Interviewer: The target is a BON domain-containing protein from Phytohabitans: MAPWPLPDDGSGQPPAHRPAPRTSRDRTLADDVVARLVGDERTRLQSIAVEVQNGVAILTGRVDTTDLMFVAGGLAWQTRGIIDVCNVLEPSDRDNDPAGT

The starting nanobody, numbered sequentially rather than by an antibody scheme, is: QVQLVESGGGLVQPGGSLRLSCAASGFTFEFHNMNWVRQPPGKGLEWVSGINIGRDITTYADSVEGRFTIIRDNDKKMVYLQMTSLKTEDTAVYYCAKDNWPSSRPGPDSKDYDSEGQGTQVTVSS

Predicted complex (target, then binder):
Amino acid sequence: MAPWPLPDDGSGQPPAHRPAPRTSRDRTLADDVVARLVGDERTRLQSIAVEVQNGVAILTGRVDTTDLMFVAGGLAWQTRGIIDVCNVLEPSDRDNDPAGT
Amino acid sequence: QVQLVESGGGLVQPGGSLRLSCAASGFTFEFHNMNWVRQPPGKGLEWVSGINIGRDITTYADSVEGRFTIIRDNDKKMVYLQMTSLKTEDTAVYYCAKDNWPSSRPGPDSKDYDSEGQGTQVTVSS
């Protein structure tokens, strides 16, 4: 799993070591999201990592453009069984951390 | 080339109604949250309303909630703003905007969206 914290576990910080929750359903959903990304010409050559936790797709990695970040997110949303998408892809064509500015 | 073309504005009396339209092209419309923002005379941009990708979440500024309704049509690549019970304070140039950064819920954070069009003028006056 990309370093996605689970902020609502009651502690306020991620556990020191946390294996990704892996059900056979979440694994199947992740495979289905990956199949959509590979099947689409816009995203199939992009370095996108996919994990699914409790029906939430988590997208990490770098994509060439901000548009591709949105395409990957949209394809994940269209995957049957996905209930939310955490899109944390980093597009190369943009300053993606304008904190405090 | 992202293009957003707003229309449907005009001059209307207080209490009146208007429906704004936005035609979108140049991006994958159905993969973006869409918003309406407005610029009142002499003021900066003010977020008005948003609708998520799934169409199941609509959000509104407190000043327009209950009077305005946002709708999207993904097949026609259109966003609408149905405005009722218009007030003089609703006078502004209205822009539609796509999100600039992914979010599950559209909201008033101005760095989460861009307006690209010329806007449509709404004037509410006696």

Designer: All structures and effects on binding here are a model's predictions, plausible but not measured.

Interviewer: The first round is N100W, at a binder asparagine that grazes the target's T66 and F70. If the binder carried it, would predicted binding get stronger?

Designer: No, it would weaken greatly. No reliable bound pose emerges, perhaps because tryptophan is too bulky here. The start remains the parent sequence.

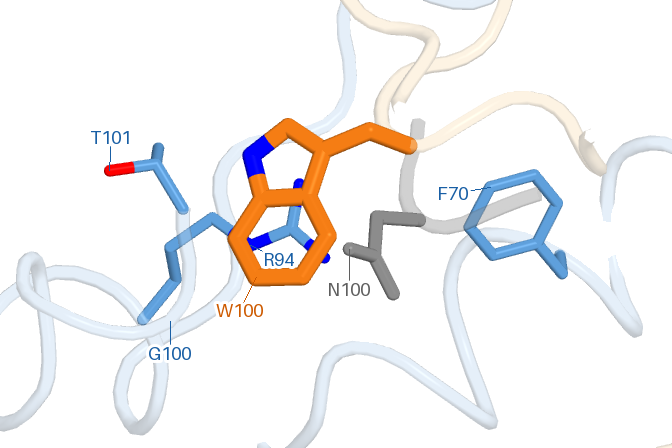
N100W near target F70, R94, G100 and T101, with the old side chain gray, the new one orange and target residues blue. Only one of the repeated predictions is pictured each time, with dashes for its possible hydrogen bonds; the description keeps to bonds found in a majority of the models.

Interviewer: Binder F31 lies against the target's helical F70, V71, G74 and Q78. Is the F31W variant predicted to bind more strongly?

Designer: No, it appears to bind far more weakly, with no convincing placement. Target G74 has no side chain and probably leaves a hollow that fits a phenyl ring but not the larger indole.

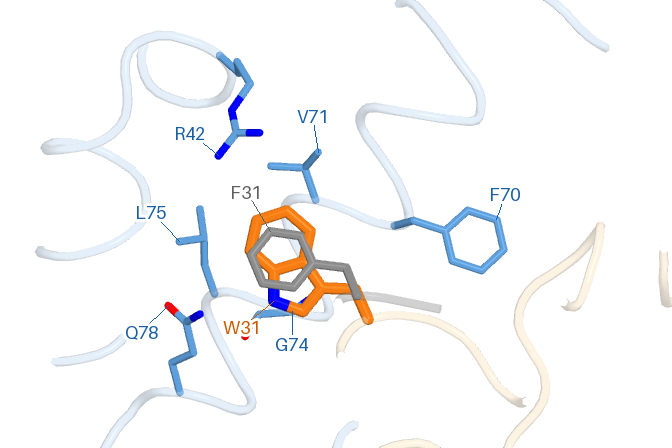
F31W with target R42, F70, V71, G74, L75 and Q78.

Interviewer: Binder T28 has no consistent contact with the target. Does T28Y strengthen modelled binding?

Designer: Yes, it does. The tyrosine reaches target R42, D67 and V71, probably covering surface that the short threonine misses in this pose. This variant becomes the parent sequence.

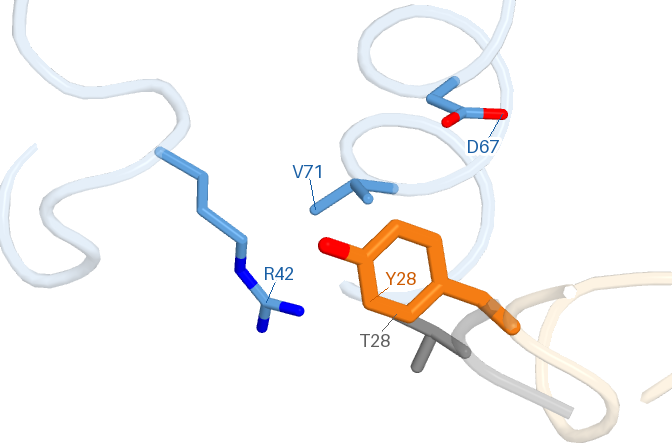
T28Y with target R42, D67 and V71.

Interviewer: Binder H32 rests on target F70. Is predicted binding gained or reduced with H32Y?

Designer: Gained, and the mutation is kept. Y32 still meets F70 and now touches and hydrogen-bonds to target D67, plausibly thanks to its longer reach. Elsewhere, the binder's Y28 backbone bonds to D67, its S104 bonds to target D84 and its F31 reaches target L75, though its W101 leaves target P91.

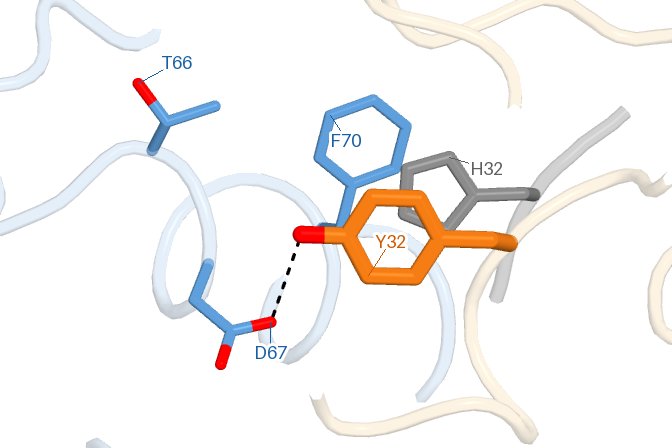
H32Y with target T66, D67 and F70.

Interviewer: Binder W101 sits against target M69. Is W101R expected to increase affinity?

Designer: No, a decrease is expected. The arginine only brushes target F70, the binder shifts, and its P102 loses contact with F70. A flexible, charged side chain probably replaces a broad ring poorly beside methionine.

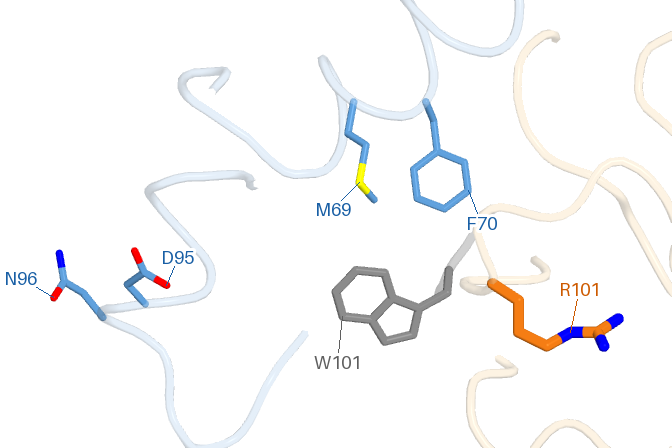
W101R with target M69, F70, D95 and N96.

Interviewer: Next is F31Y/D99F/W101T. Binder F31 contacts target R42, F70, V71, G74 and L75, while D99 grazes target F70 and W101 meets target M69. Would these mutations make predicted binding stronger?

Designer: No, it would weaken sharply, leaving no dependable pose. Disturbing two aromatic contacts may be responsible, but the three effects cannot be separated.

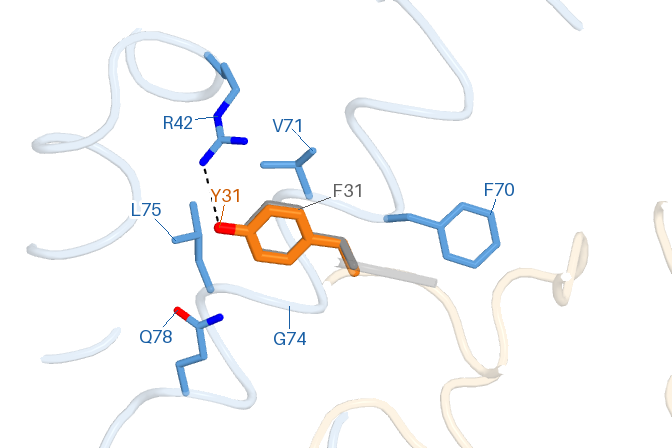
F31Y with target R42, F70, V71, G74, L75 and Q78.

Interviewer: Binder G54 makes no lasting target contact. Is the G54Y variant predicted to bind more strongly?

Designer: No, it appears to bind more weakly. Yet the tyrosine lies against target W77 and Q78 and hydrogen-bonds to the backbone of G74 and Q78, so the contacts don't explain the loss. The parent sequence still carries just T28Y/H32Y.

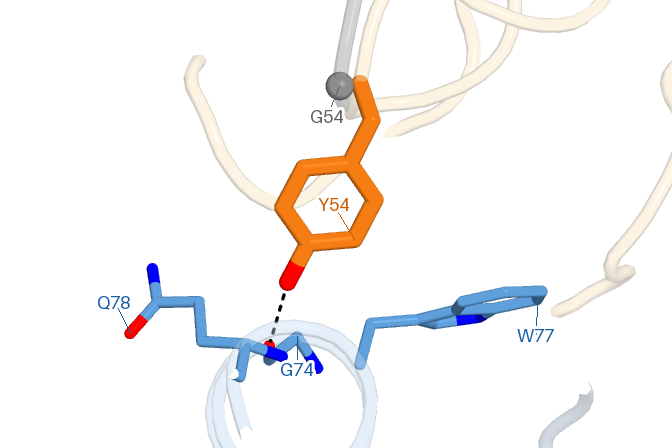
G54Y with target G74, W77 and Q78.

Interviewer: Binder Y28 touches target R42, D67 and V71, with a backbone hydrogen bond to D67, while binder N52 and G54 have no regular partners. Does Y28T/N52G/G54Y strengthen modelled binding?

Designer: Yes, and it becomes the parent sequence. T28 keeps the backbone bond and V71 contact and adds another hydrogen bond to D67. Y54 meets target W77, binder F31 regains target Q78, and G52 has no steady contact. Since G54Y alone fares worse, context seems to matter. Glycine at 52 might let the loop accommodate the tyrosine, but no variant isolates that.

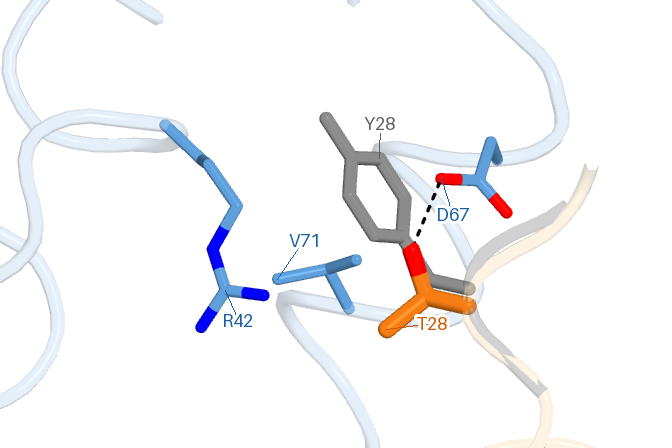
Y28T with target R42, D67 and V71.

Interviewer: Binder W101 now lies against target M69 and R94. Is W101R expected to increase affinity in this background?

Designer: No, a large decrease is expected. Arginine again only skims target F70. Binder E30 gains a salt bridge with target R42, but binder S104 loses its bond to target D84. Losing the ring probably hurts, and a positive charge near R94 may add to the cost.

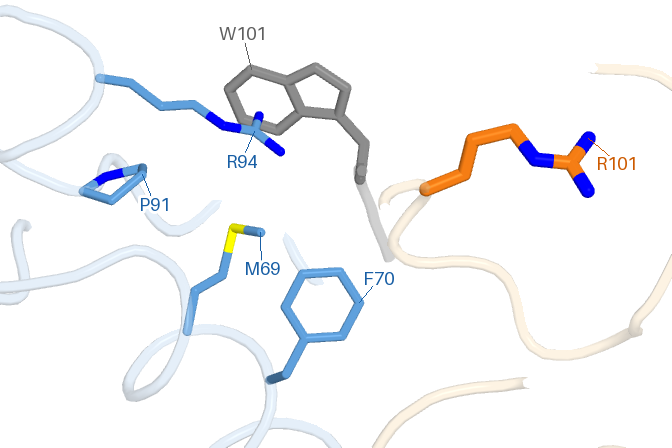
W101R with target M69, F70, P91 and R94.

Interviewer: Binder F31 now nestles against target V71, G74 and Q78. Is computed binding gained or reduced with F31L?

Designer: Greatly reduced, with no trustworthy pose. Leucine is hydrophobic too, so the flat shape of the ring probably matters against this helix.

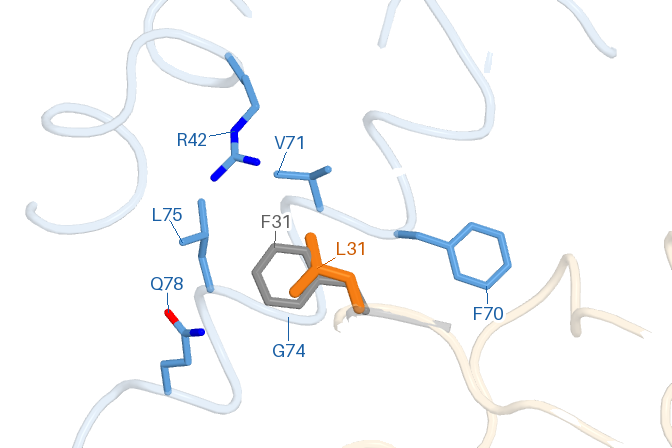
F31L laid onto the parent's pose, with target F70, V71, G74 and Q78.

Interviewer: And if the binder carried F31A at that same contact, would predicted binding get stronger?

Designer: No, it would be much weaker, and the binder finds no clear position. A methyl group presumably leaves most of the ring's space empty. With tryptophan and leucine also disfavored, the fit looks specific to phenylalanine.

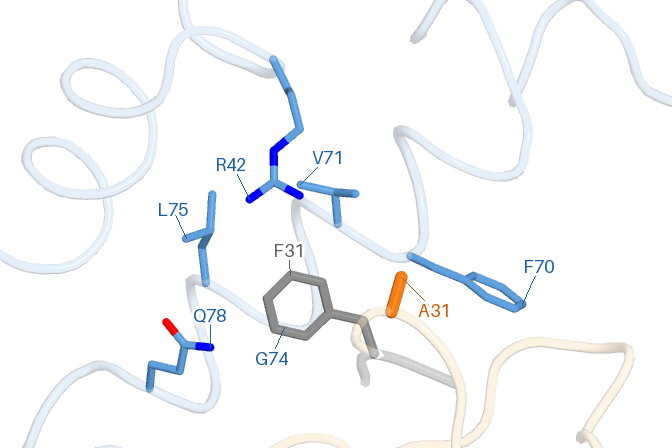
F31A with target F70, V71, G74 and Q78.

Interviewer: Binder N100 now has a backbone hydrogen bond to target R94. Is the N100T variant predicted to bind more strongly?

Designer: No, it appears far weaker and lacks a reliable pose. A backbone bond doesn't itself require asparagine, so the side chain may support a loop shape that neither threonine nor tryptophan preserves.

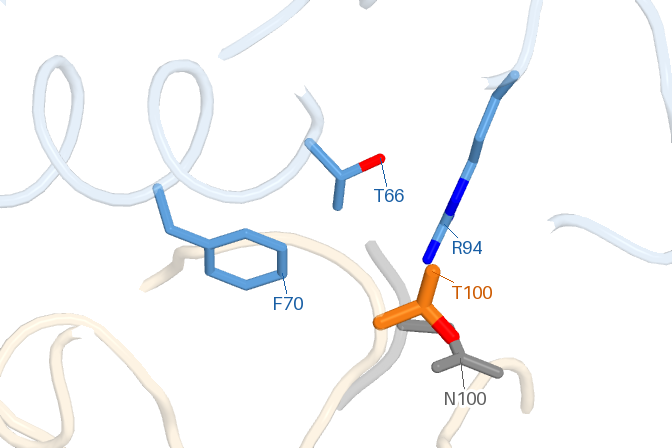
N100T laid onto the parent's pose, with target T66, F70 and R94.

Interviewer: Binder Y32 engages target D67 and F70, I53 rests on target W77, and N100 bonds to target R94. Does Y32W/I53Q/N100D strengthen modelled binding?

Designer: No, it gets much weaker, with no credible complex. The mutations remove a hydroxyl, make a hydrophobic contact polar and add a charge, and any of these could contribute.

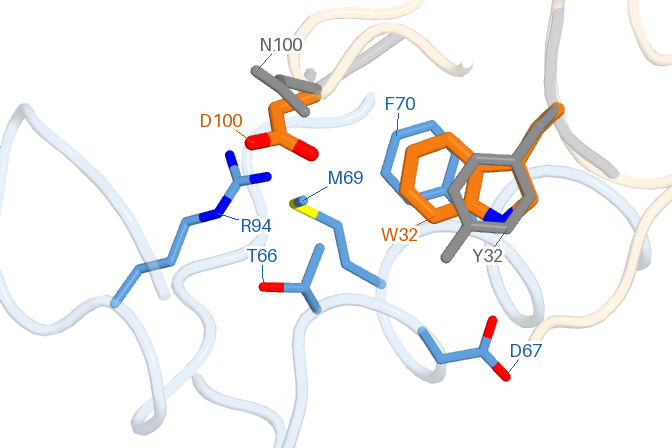
Y32W/N100D laid onto the parent's pose, with target T66, D67, M69, F70 and R94.

Interviewer: Returning to binder W101, against target M69 and R94, is predicted binding gained or reduced with W101Y?

Designer: Neither; it's about the same. Tyrosine gives up M69 but stays against R94 and hydrogen-bonds to it, which may compensate. The parent sequence keeps tryptophan.

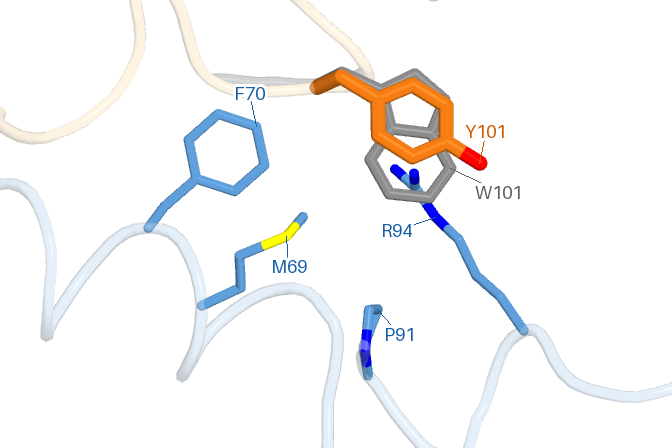
W101Y with target M69, F70, P91 and R94.

Interviewer: Binder T28 bonds to target D67 and touches V71, binder D99 skims target F70, and binder P102 sits among target M69, F70 and N87. Is T28K/D99I/P102I expected to increase affinity?

Designer: No, a steep decrease is expected, and the pose is unresolved. Losing threonine's hydrogen bond or proline's rigidity could matter, but no single mutation can be blamed.

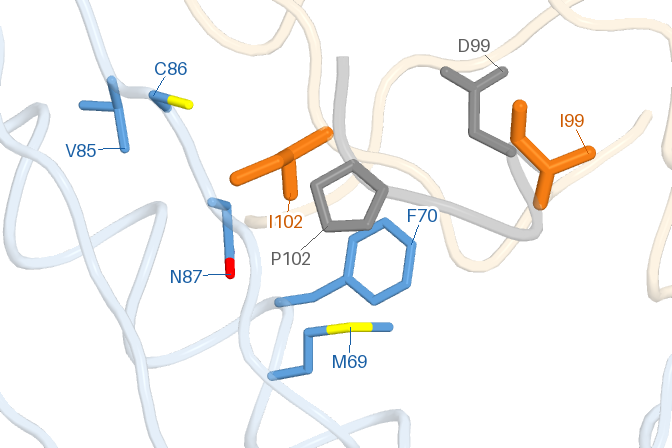
D99I/P102I laid onto the parent's pose, with target M69, F70, V85, C86 and N87.

Interviewer: Binder I53 leans on target W77. If the binder carried I53P, would computed binding get stronger?

Designer: No, it would weaken greatly, without a convincing pose. Proline probably covers less of the indole and may bend the loop that also carries binder Y54.

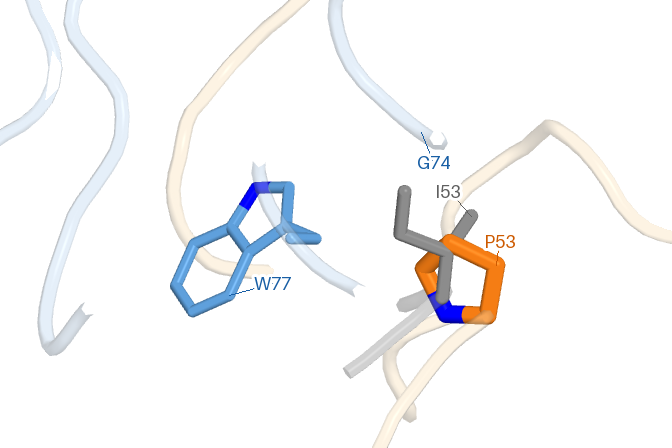
I53P with target G74 and W77.

Interviewer: Binder Y32 touches target F70 and D67 and hydrogen-bonds to the latter. Is the Y32L variant predicted to bind more strongly?

Designer: No, it appears to bind far more weakly and cannot be placed reliably. Leucine offers neither a ring for F70 nor a hydroxyl for D67, which likely explains the loss.

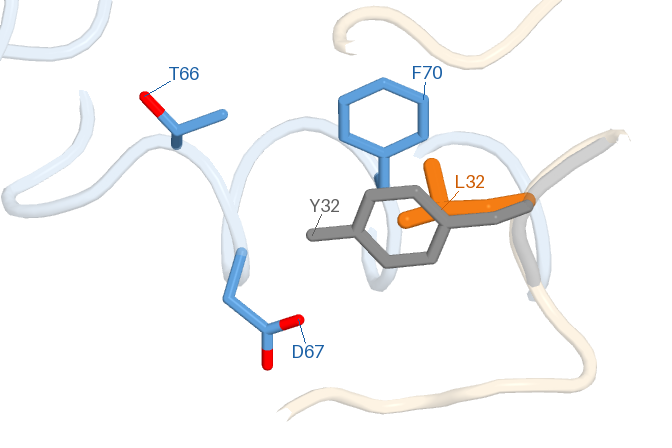
Y32L laid onto the parent's pose, with target T66, D67 and F70.

Interviewer: Binder P102 tucks against target M69, F70 and N87. Does P102L on its own strengthen modelled binding?

Designer: No, it gets much weaker, with no dependable arrangement. Compact, rigid proline probably suits this spot between helix and strand, whereas leucine may crowd it or loosen the loop.

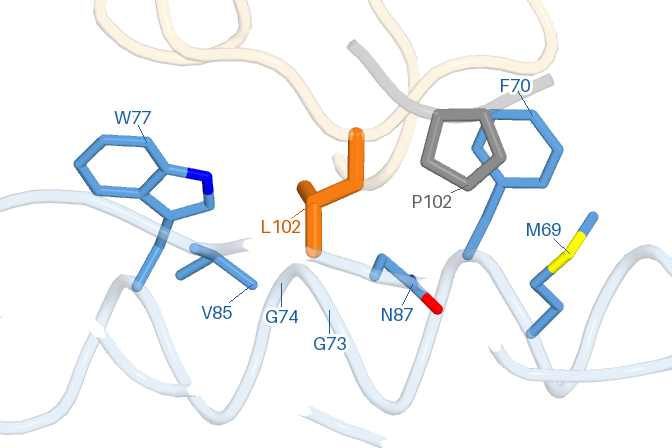
P102L laid onto the parent's pose, with target M69, F70, W77, V85 and N87.

Interviewer: Binder Y32 meets target D67 and F70, Y54 meets target W77, and P102 meets target M69, F70 and N87. Is predicted binding gained or reduced with Y32H/Y54F/P102G?

Designer: Greatly reduced, with no clear pose. Histidine reverses an earlier favorable mutation, phenylalanine drops a hydroxyl and glycine may make the loop floppy, but their shares are unknown.

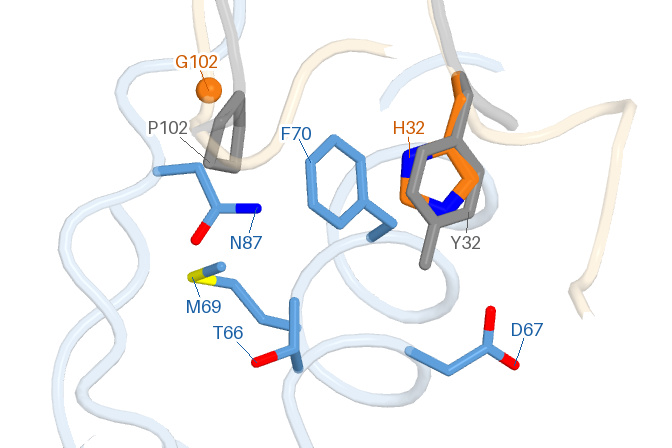
Y32H/P102G laid onto the parent's pose, with target T66, D67, M69, F70 and N87.

Interviewer: Which design comes out best overall?

Designer: The parent sequence from round eight, which differs from the start by H32Y/N52G/G54Y. It is predicted to bind far better than the start, with moderate confidence in its interface: QVQLVESGGGLVQPGGSLRLSCAASGFTFEFYNMNWVRQPPGKGLEWVSGIGIYRDITTYADSVEGRFTIIRDNDKKMVYLQMTSLKTEDTAVYYCAKDNWPSSRPGPDSKDYDSEGQGTQVTVSS

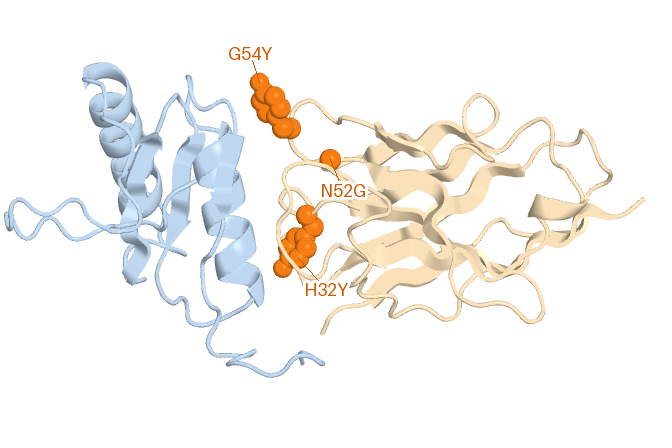
The final complex, with the target pale blue, the binder pale orange and side chains that differ from the start as orange spheres.

Interviewer: What does this target want from a binder?

Designer: The predictions favor closely fitted rings and hydrophobic groups along the target's helical surface from D67 to Q78. That means phenylalanine at binder position 31 over target G74, tyrosine at 32 joining target D67 and F70, and isoleucine at 53 on target W77. At binder position 28, threonine can bond to D67, though tyrosine does better in the starting background. Tyrosine at 54 also meets W77, but is favored only in combination with Y28T/N52G.

In the binder's long third loop, they favor asparagine at 100, tryptophan or tyrosine at 101 beside target R94, and proline at 102 against target M69, F70 and N87. Binder S104 bonds to target D84 and the V85 backbone, though no mutation tests it.

They disfavor resizing F31, arginine at 101, leucine at 32 or 102, proline at 53, and threonine or tryptophan at 100. Extra contacts alone do not ensure better predicted binding.